# Mutating a minibinder against a fly globin

The surface this binder covered was mostly helical, with charged and polar side chains beside a hydrophobic pocket lined by phenylalanine, leucine and isoleucine. It belongs to a globin domain-containing protein from Brachycera flies. The 69-residue starting design laid two helices across it and put its C-terminal tail in the pocket. Every structure and effect below came from computational prediction, and none was measured.

Target sequence: MNSDEVSEIKKTWEIPAASPTESGVAILIQFFTKYPSNLEKFSTFKDMPLDELKESPRFKAHANRVIKVFDDSVQALDDDCSQLEEIWVKVTQSHFNRQIEKQSFNELKEVILEVLTAACSLNDQQIEIWVKLMDFIYDIIFRTIDELEQAA

Starting binder: GKTPEEMTDEEYLKMMKIGEKQMDAIAKEYKALMKELKRQGLYSPKVRAQVLLPEANAYPAPAQYLPPF

All mutations were in the binder. Each mutant was built on, and compared with, the incumbent, meaning the best design up to then.

## M16Q/K31E/A49G/P68R

Predicted binding under M16Q/K31E/A49G/P68R was severely impaired, and the mutant was dropped. No reliable pose emerged, leaving only the old contacts as clues. K31E reversed a charge paired with target Glu86, M16Q and A49G altered packing residues, and P68R put a positive charge near target Arg98. Any could have contributed.

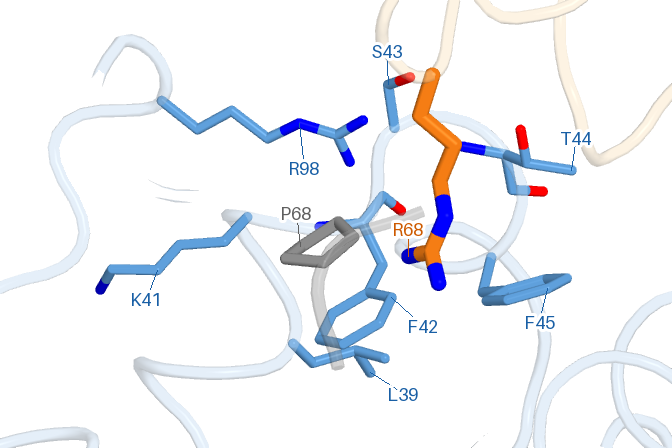
P68R overlaid on the earlier pose near target Phe42 and Arg98, with the old side chain gray, the new one orange and target residues blue. In every panel, a dashed line is a polar contact in that particular model; the discussion ignores those that don't recur across predictions.

## E55Q

The E55Q mutation boosted predicted affinity and was carried forward. Glu55, in the binder's second helix, had no steady partner, whereas Gln55 hydrogen-bonded to target Gln93. An amide can donate as well as accept hydrogen bonds, which may explain the fit, although tail contacts shifted too.

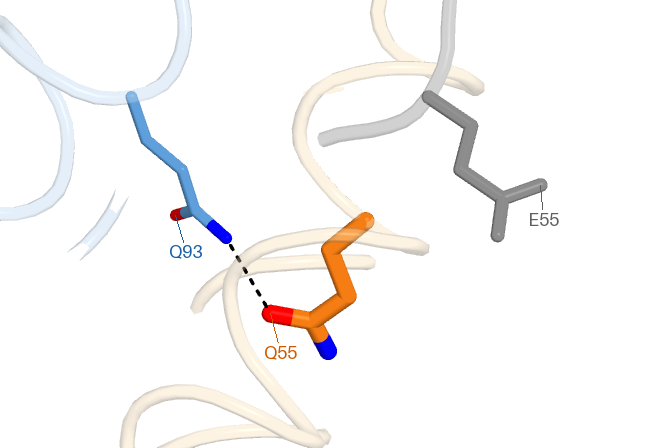
E55Q beside target Gln93, with the old binder overlaid on the new pose.

## D9I/E20M/L53F/P68E

Binding was modelled for D9I/E20M/L53F/P68E, which hurt it badly and was discarded. The model could not place this mutant with confidence. Binder Asp9 had formed a salt bridge with target Arg58, which isoleucine cannot do, and binder Leu53 had nestled against target Phe96 and Leu148, where phenylalanine might crowd. P68E also brought charge toward the pocket.

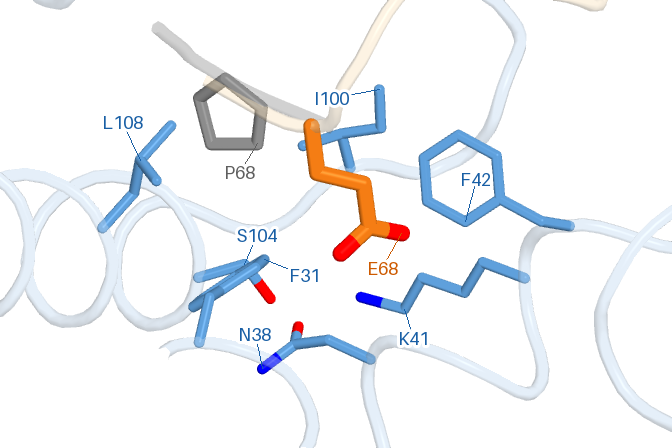
P68E near target Phe31, Phe42, Ile100 and Leu108.

## D24E/A61G

Predicted binding under D24E/A61G was preserved, so the incumbent stayed. Lengthening binder Asp24 lost its salt bridge to target Lys90, and Gly61 gave up a faint contact with target Arg98. A new backbone hydrogen bond from binder Tyr65 to target His62 may have compensated.

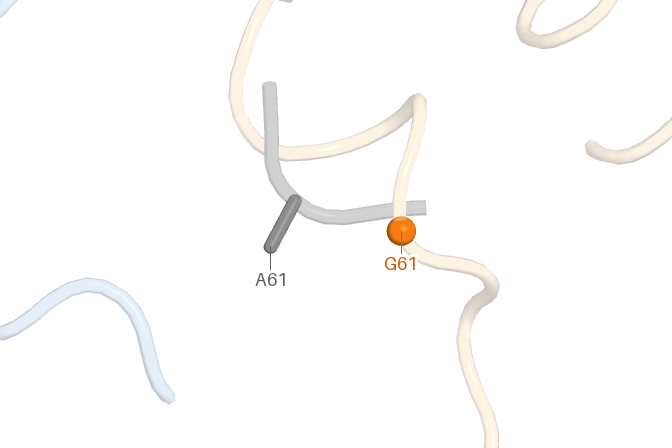
A61G, with the old binder overlaid on the new pose and no target residue close enough to draw.

## A61Q/P68T

The A61Q/P68T pair spared predicted affinity and was not kept. Binder Gln61 found no steady partner. Thr68 only grazed target Val66, His95 and Leu108, much as the proline had only grazed the pocket.

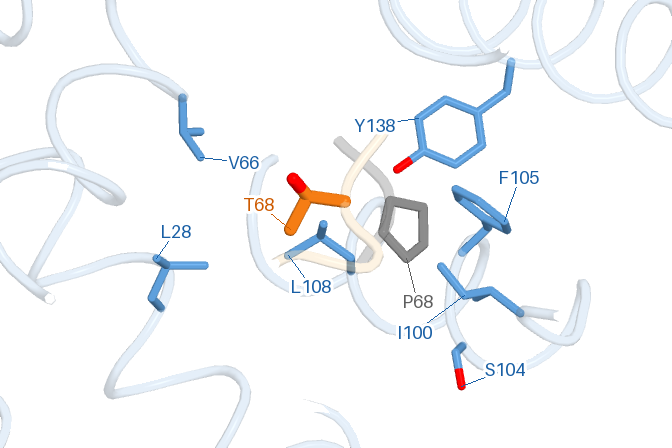
P68T among target Val66, Ile100, Phe105 and Leu108.

## N57Q/P67G

Binding was computed for N57Q/P67G, which helped and became the incumbent. Binder Gln57 traded a hydrogen bond to target Asn97 for a light touch, while Gly67 gained a backbone hydrogen bond to target His62. Glycine's flexibility may have let the tail settle, but neither mutation was tested alone.

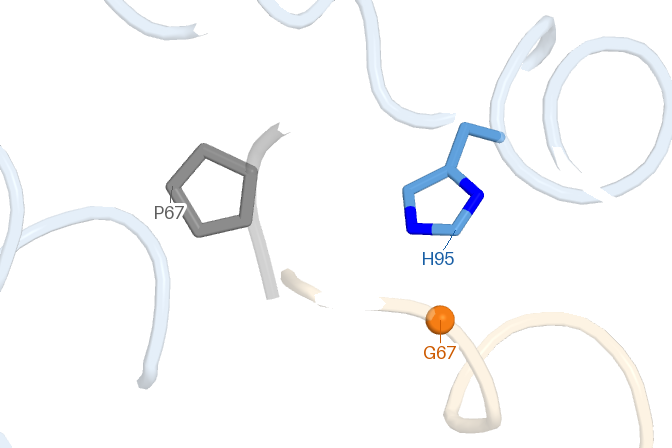
P67G near target His95, with the old binder overlaid on the new pose.

## P68I

Predicted binding under P68I was improved, and the mutation was kept. Binder Pro68 had rested on target Leu108. Isoleucine also reached target Trp88, Val91 and Phe105, and its backbone hydrogen-bonded to His95. A larger hydrophobic side chain plausibly filled the pocket better, and unlike proline it offered a backbone NH.

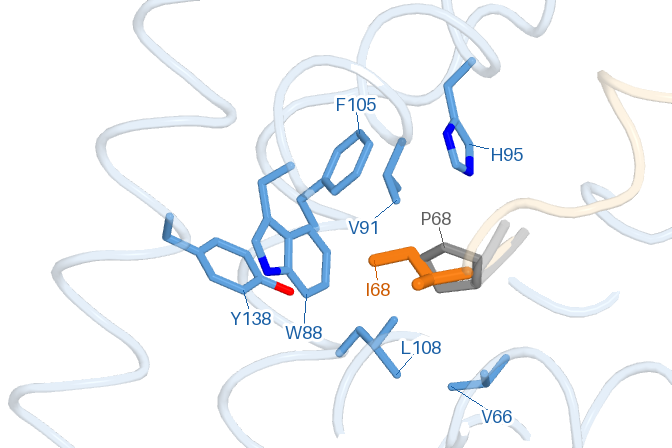
P68I among target Trp88, Val91, His95, Phe105 and Leu108.

## Q55E/I68P

The Q55E/I68P double reversion heavily compromised predicted affinity and was rejected. Binder Glu55 lost the hydrogen bond to target Gln93, and Pro68 retained only its packing on target Leu108. Two earlier gains were undone together, so their shares of the loss were unknown.

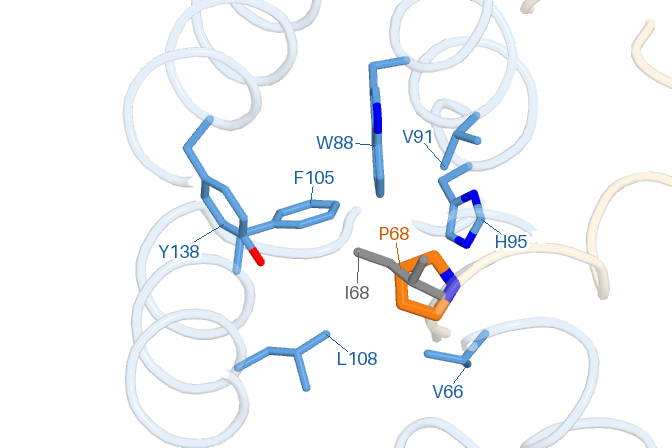
I68P among target Trp88, Val91, Phe105 and Leu108.

## T3S/Q50K/A63S/I68P

Binding was modelled for T3S/Q50K/A63S/I68P, which hurt it greatly and was set aside. Binder positions 3 and 50 had no steady contacts before or after, and Ser63 lost a slight touch on target Ser94. Pro68 packed only on target Val66. Lost pocket packing was a plausible cause, though not an isolated one.

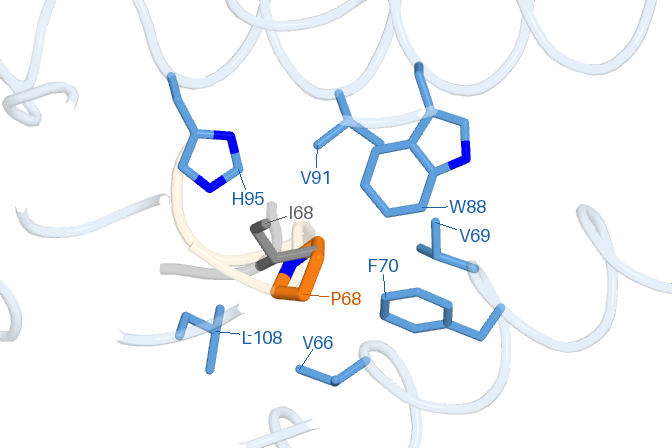
I68P near target Val66, Trp88, Val91 and His95.

## P60E

Predicted binding under P60E was sharply impaired, and the incumbent stood. Neither residue at this position in the binder's second helix touched the target steadily, and little changed elsewhere. The contacts did not explain the drop.

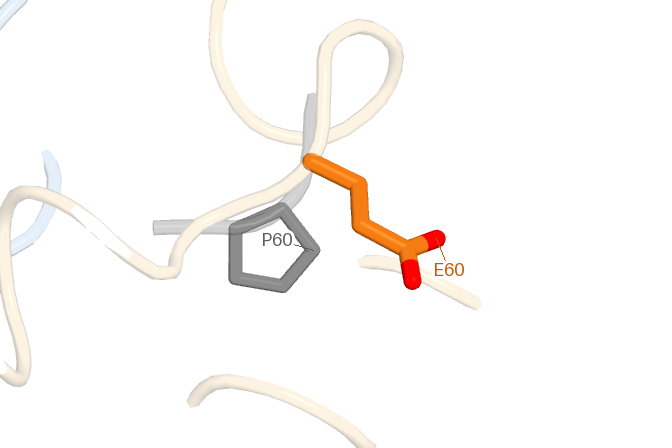
P60E, with no target residue close enough to draw.

## E5A/A27E/P60E

The E5A/A27E/P60E combination boosted predicted affinity and was adopted. Binder Ala5 gave up a hydrogen bond to target Ser43. In the first helix, Glu27 kept alanine's packing on target Lys90 and added a salt bridge. Glu60 now packed on and hydrogen-bonded to target Asn97. Since P60E alone had fared poorly, its partners apparently mattered, perhaps through the new charge pair.

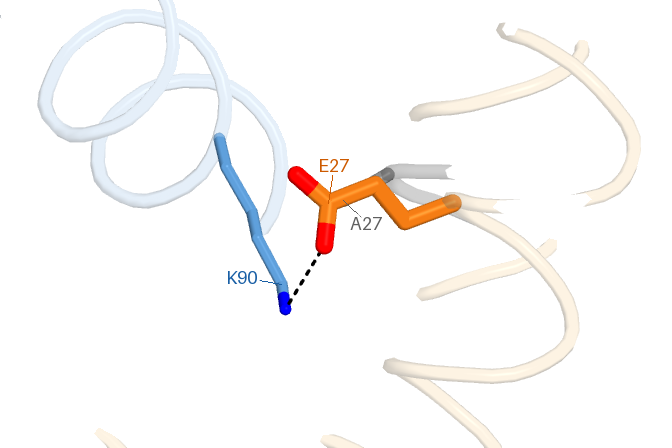
A27E beside target Lys90.

## G19A/S44T/P54E/E60K

Binding was computed for G19A/S44T/P54E/E60K, which helped and took over as incumbent. Binder positions 19, 44 and 54 had no steady contacts either way, and Lys60 still packed on target Asn97 but lost the hydrogen bond. The contacts offered little explanation. Replacing helical glycine and proline might have steadied the binder itself.

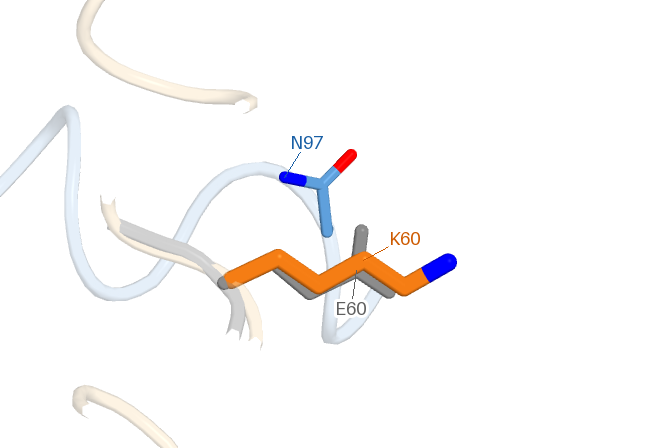
E60K beside target Asn97.

## I68P

Predicted binding under I68P alone was preserved, and isoleucine stayed. In this incumbent, binder Ile68 lay against target Val66 and His95. Proline instead packed on target Lys41, Phe42, Arg98 and Ile100, with a backbone hydrogen bond to His62. The tail seemed to have an alternative seat, making isoleucine's advantage dependent on the surrounding design.

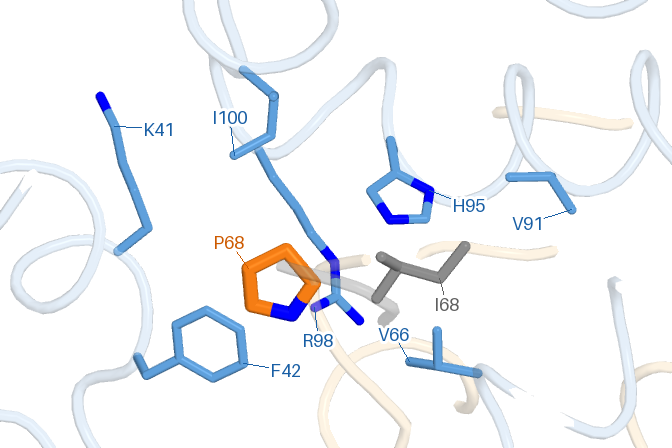
I68P among target Phe42, Val66, His95, Arg98 and Ile100.

## F69Y

The F69Y mutation spared predicted affinity and was not adopted. The binder's terminal Phe69 had packed widely in the pocket, with backbone hydrogen bonds to target His95 and Arg98. Tyrosine kept only the packing on target Phe31 and Ile100, suggesting that the other contacts were dispensable here.

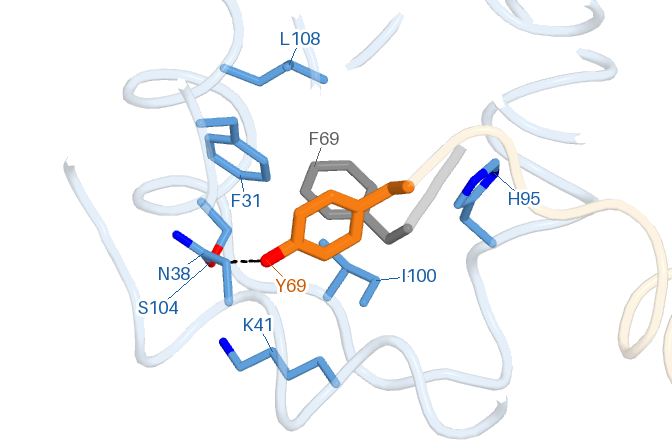
F69Y near target Phe31, His95, Ile100 and Leu108.

## A56T/F69A

Binding was modelled for A56T/F69A, which neither helped nor hurt, leaving the incumbent in place. Binder Ala69 retained just a backbone hydrogen bond to target His95. Thr56 lost a backbone bond to target Asn97, but hydrogen-bonded to Gln93 and added packing on Phe96 and Leu148. Either that offset the missing ring, or the ring mattered less than its contacts implied.

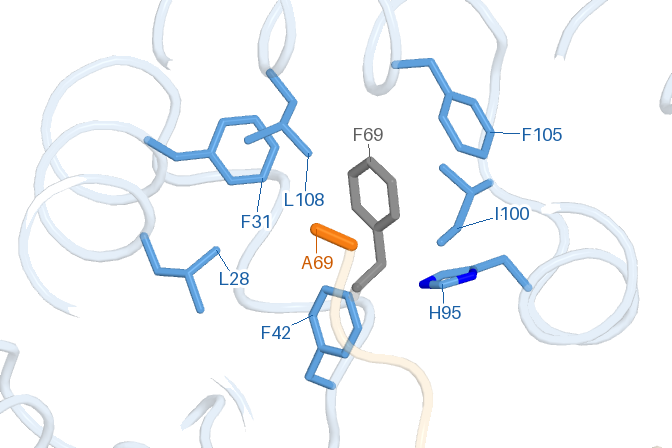
F69A among target Phe31, Phe42, His95 and Phe105.

## E20I

Predicted binding under E20I was preserved, and the glutamate was retained. Binder Ile20 lost the salt bridge to target Arg65 but still packed against it, so nonpolar contact with the arginine apparently sufficed.

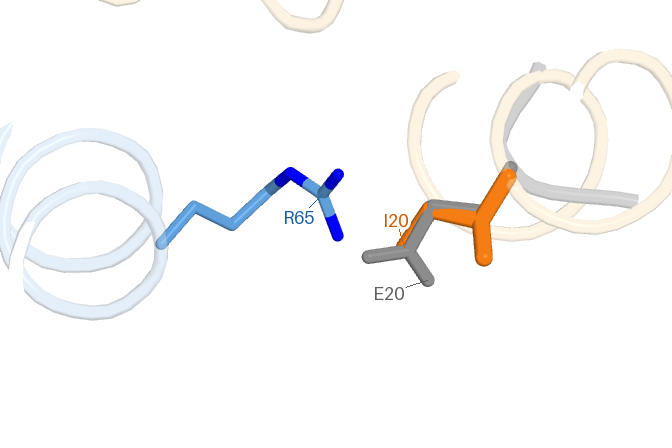
E20I beside target Arg65.

## D9Y/L66S

The D9Y/L66S pair strongly compromised predicted affinity and was rejected. Binder Tyr9 packed on target Pro57 and Arg58 but could not replace the salt bridge. Ser66 lost leucine's packing and backbone hydrogen bond to target Arg65, and neighboring Gly67 lost its bond to target His62. Either mutation could have been responsible.

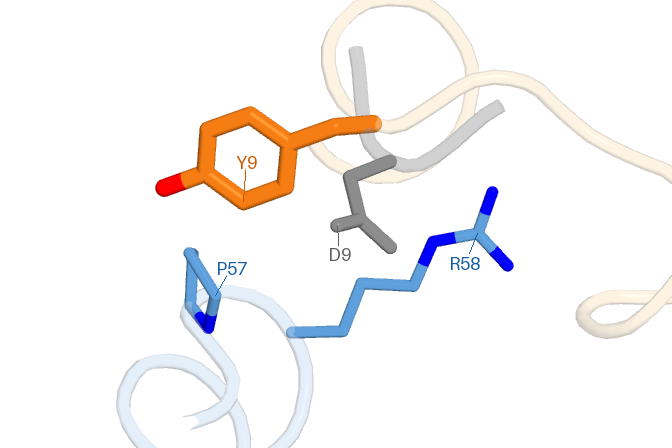
D9Y beside target Pro57 and Arg58.

## The final design

The best design was the G19A/S44T/P54E/E60K mutant, which also carried E5A, A27E, E55Q, N57Q, P67G and P68I. Its predicted binding was far better than the start's, with a confidently modelled interface.

Final binder: GKTPAEMTDEEYLKMMKIAEKQMDAIEKEYKALMKELKRQGLYTPKVRAQVLLEQAQAYKAPAQYLGIF

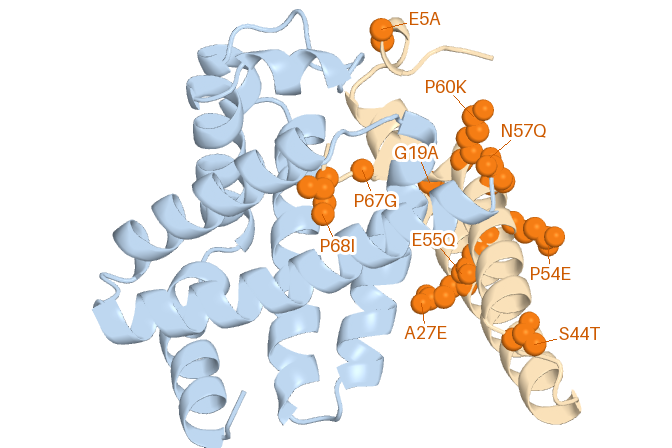
The final complex, with the target pale blue, the binder pale orange and side chains differing from the start as orange spheres.

## What this target wants

The predictions favored a first helix with complementary charges: binder Asp9 against target Arg58, Asp24 and Glu27 against Lys90, and Lys31 against Glu86. Binder Tyr12 and Met16 added bulky packing around target Arg58 and His62, while position 20 accepted glutamate or isoleucine.

On the second helix, they favored an amide at binder position 55 facing target Gln93. The final model also had binder Leu53 on the hydrophobic patch around target Phe96 and Leu148, and binder Arg48 pairing with target Glu85 and Glu147.

Toward the tail, they favored binder Leu66 on target Arg65, a flexible Gly67 and a hydrophobic residue at 68. Isoleucine was the safer choice there, though proline matched it in one background. Position 69 was more forgiving than its many contacts suggested.

The predictions argued against charge at binder position 68, reversing Lys31, and replacing Asp9 or Leu66, although each warning rested on combined mutations. P60E and I68P both showed that a substitution's predicted effect needs rechecking when the rest of the binder changes.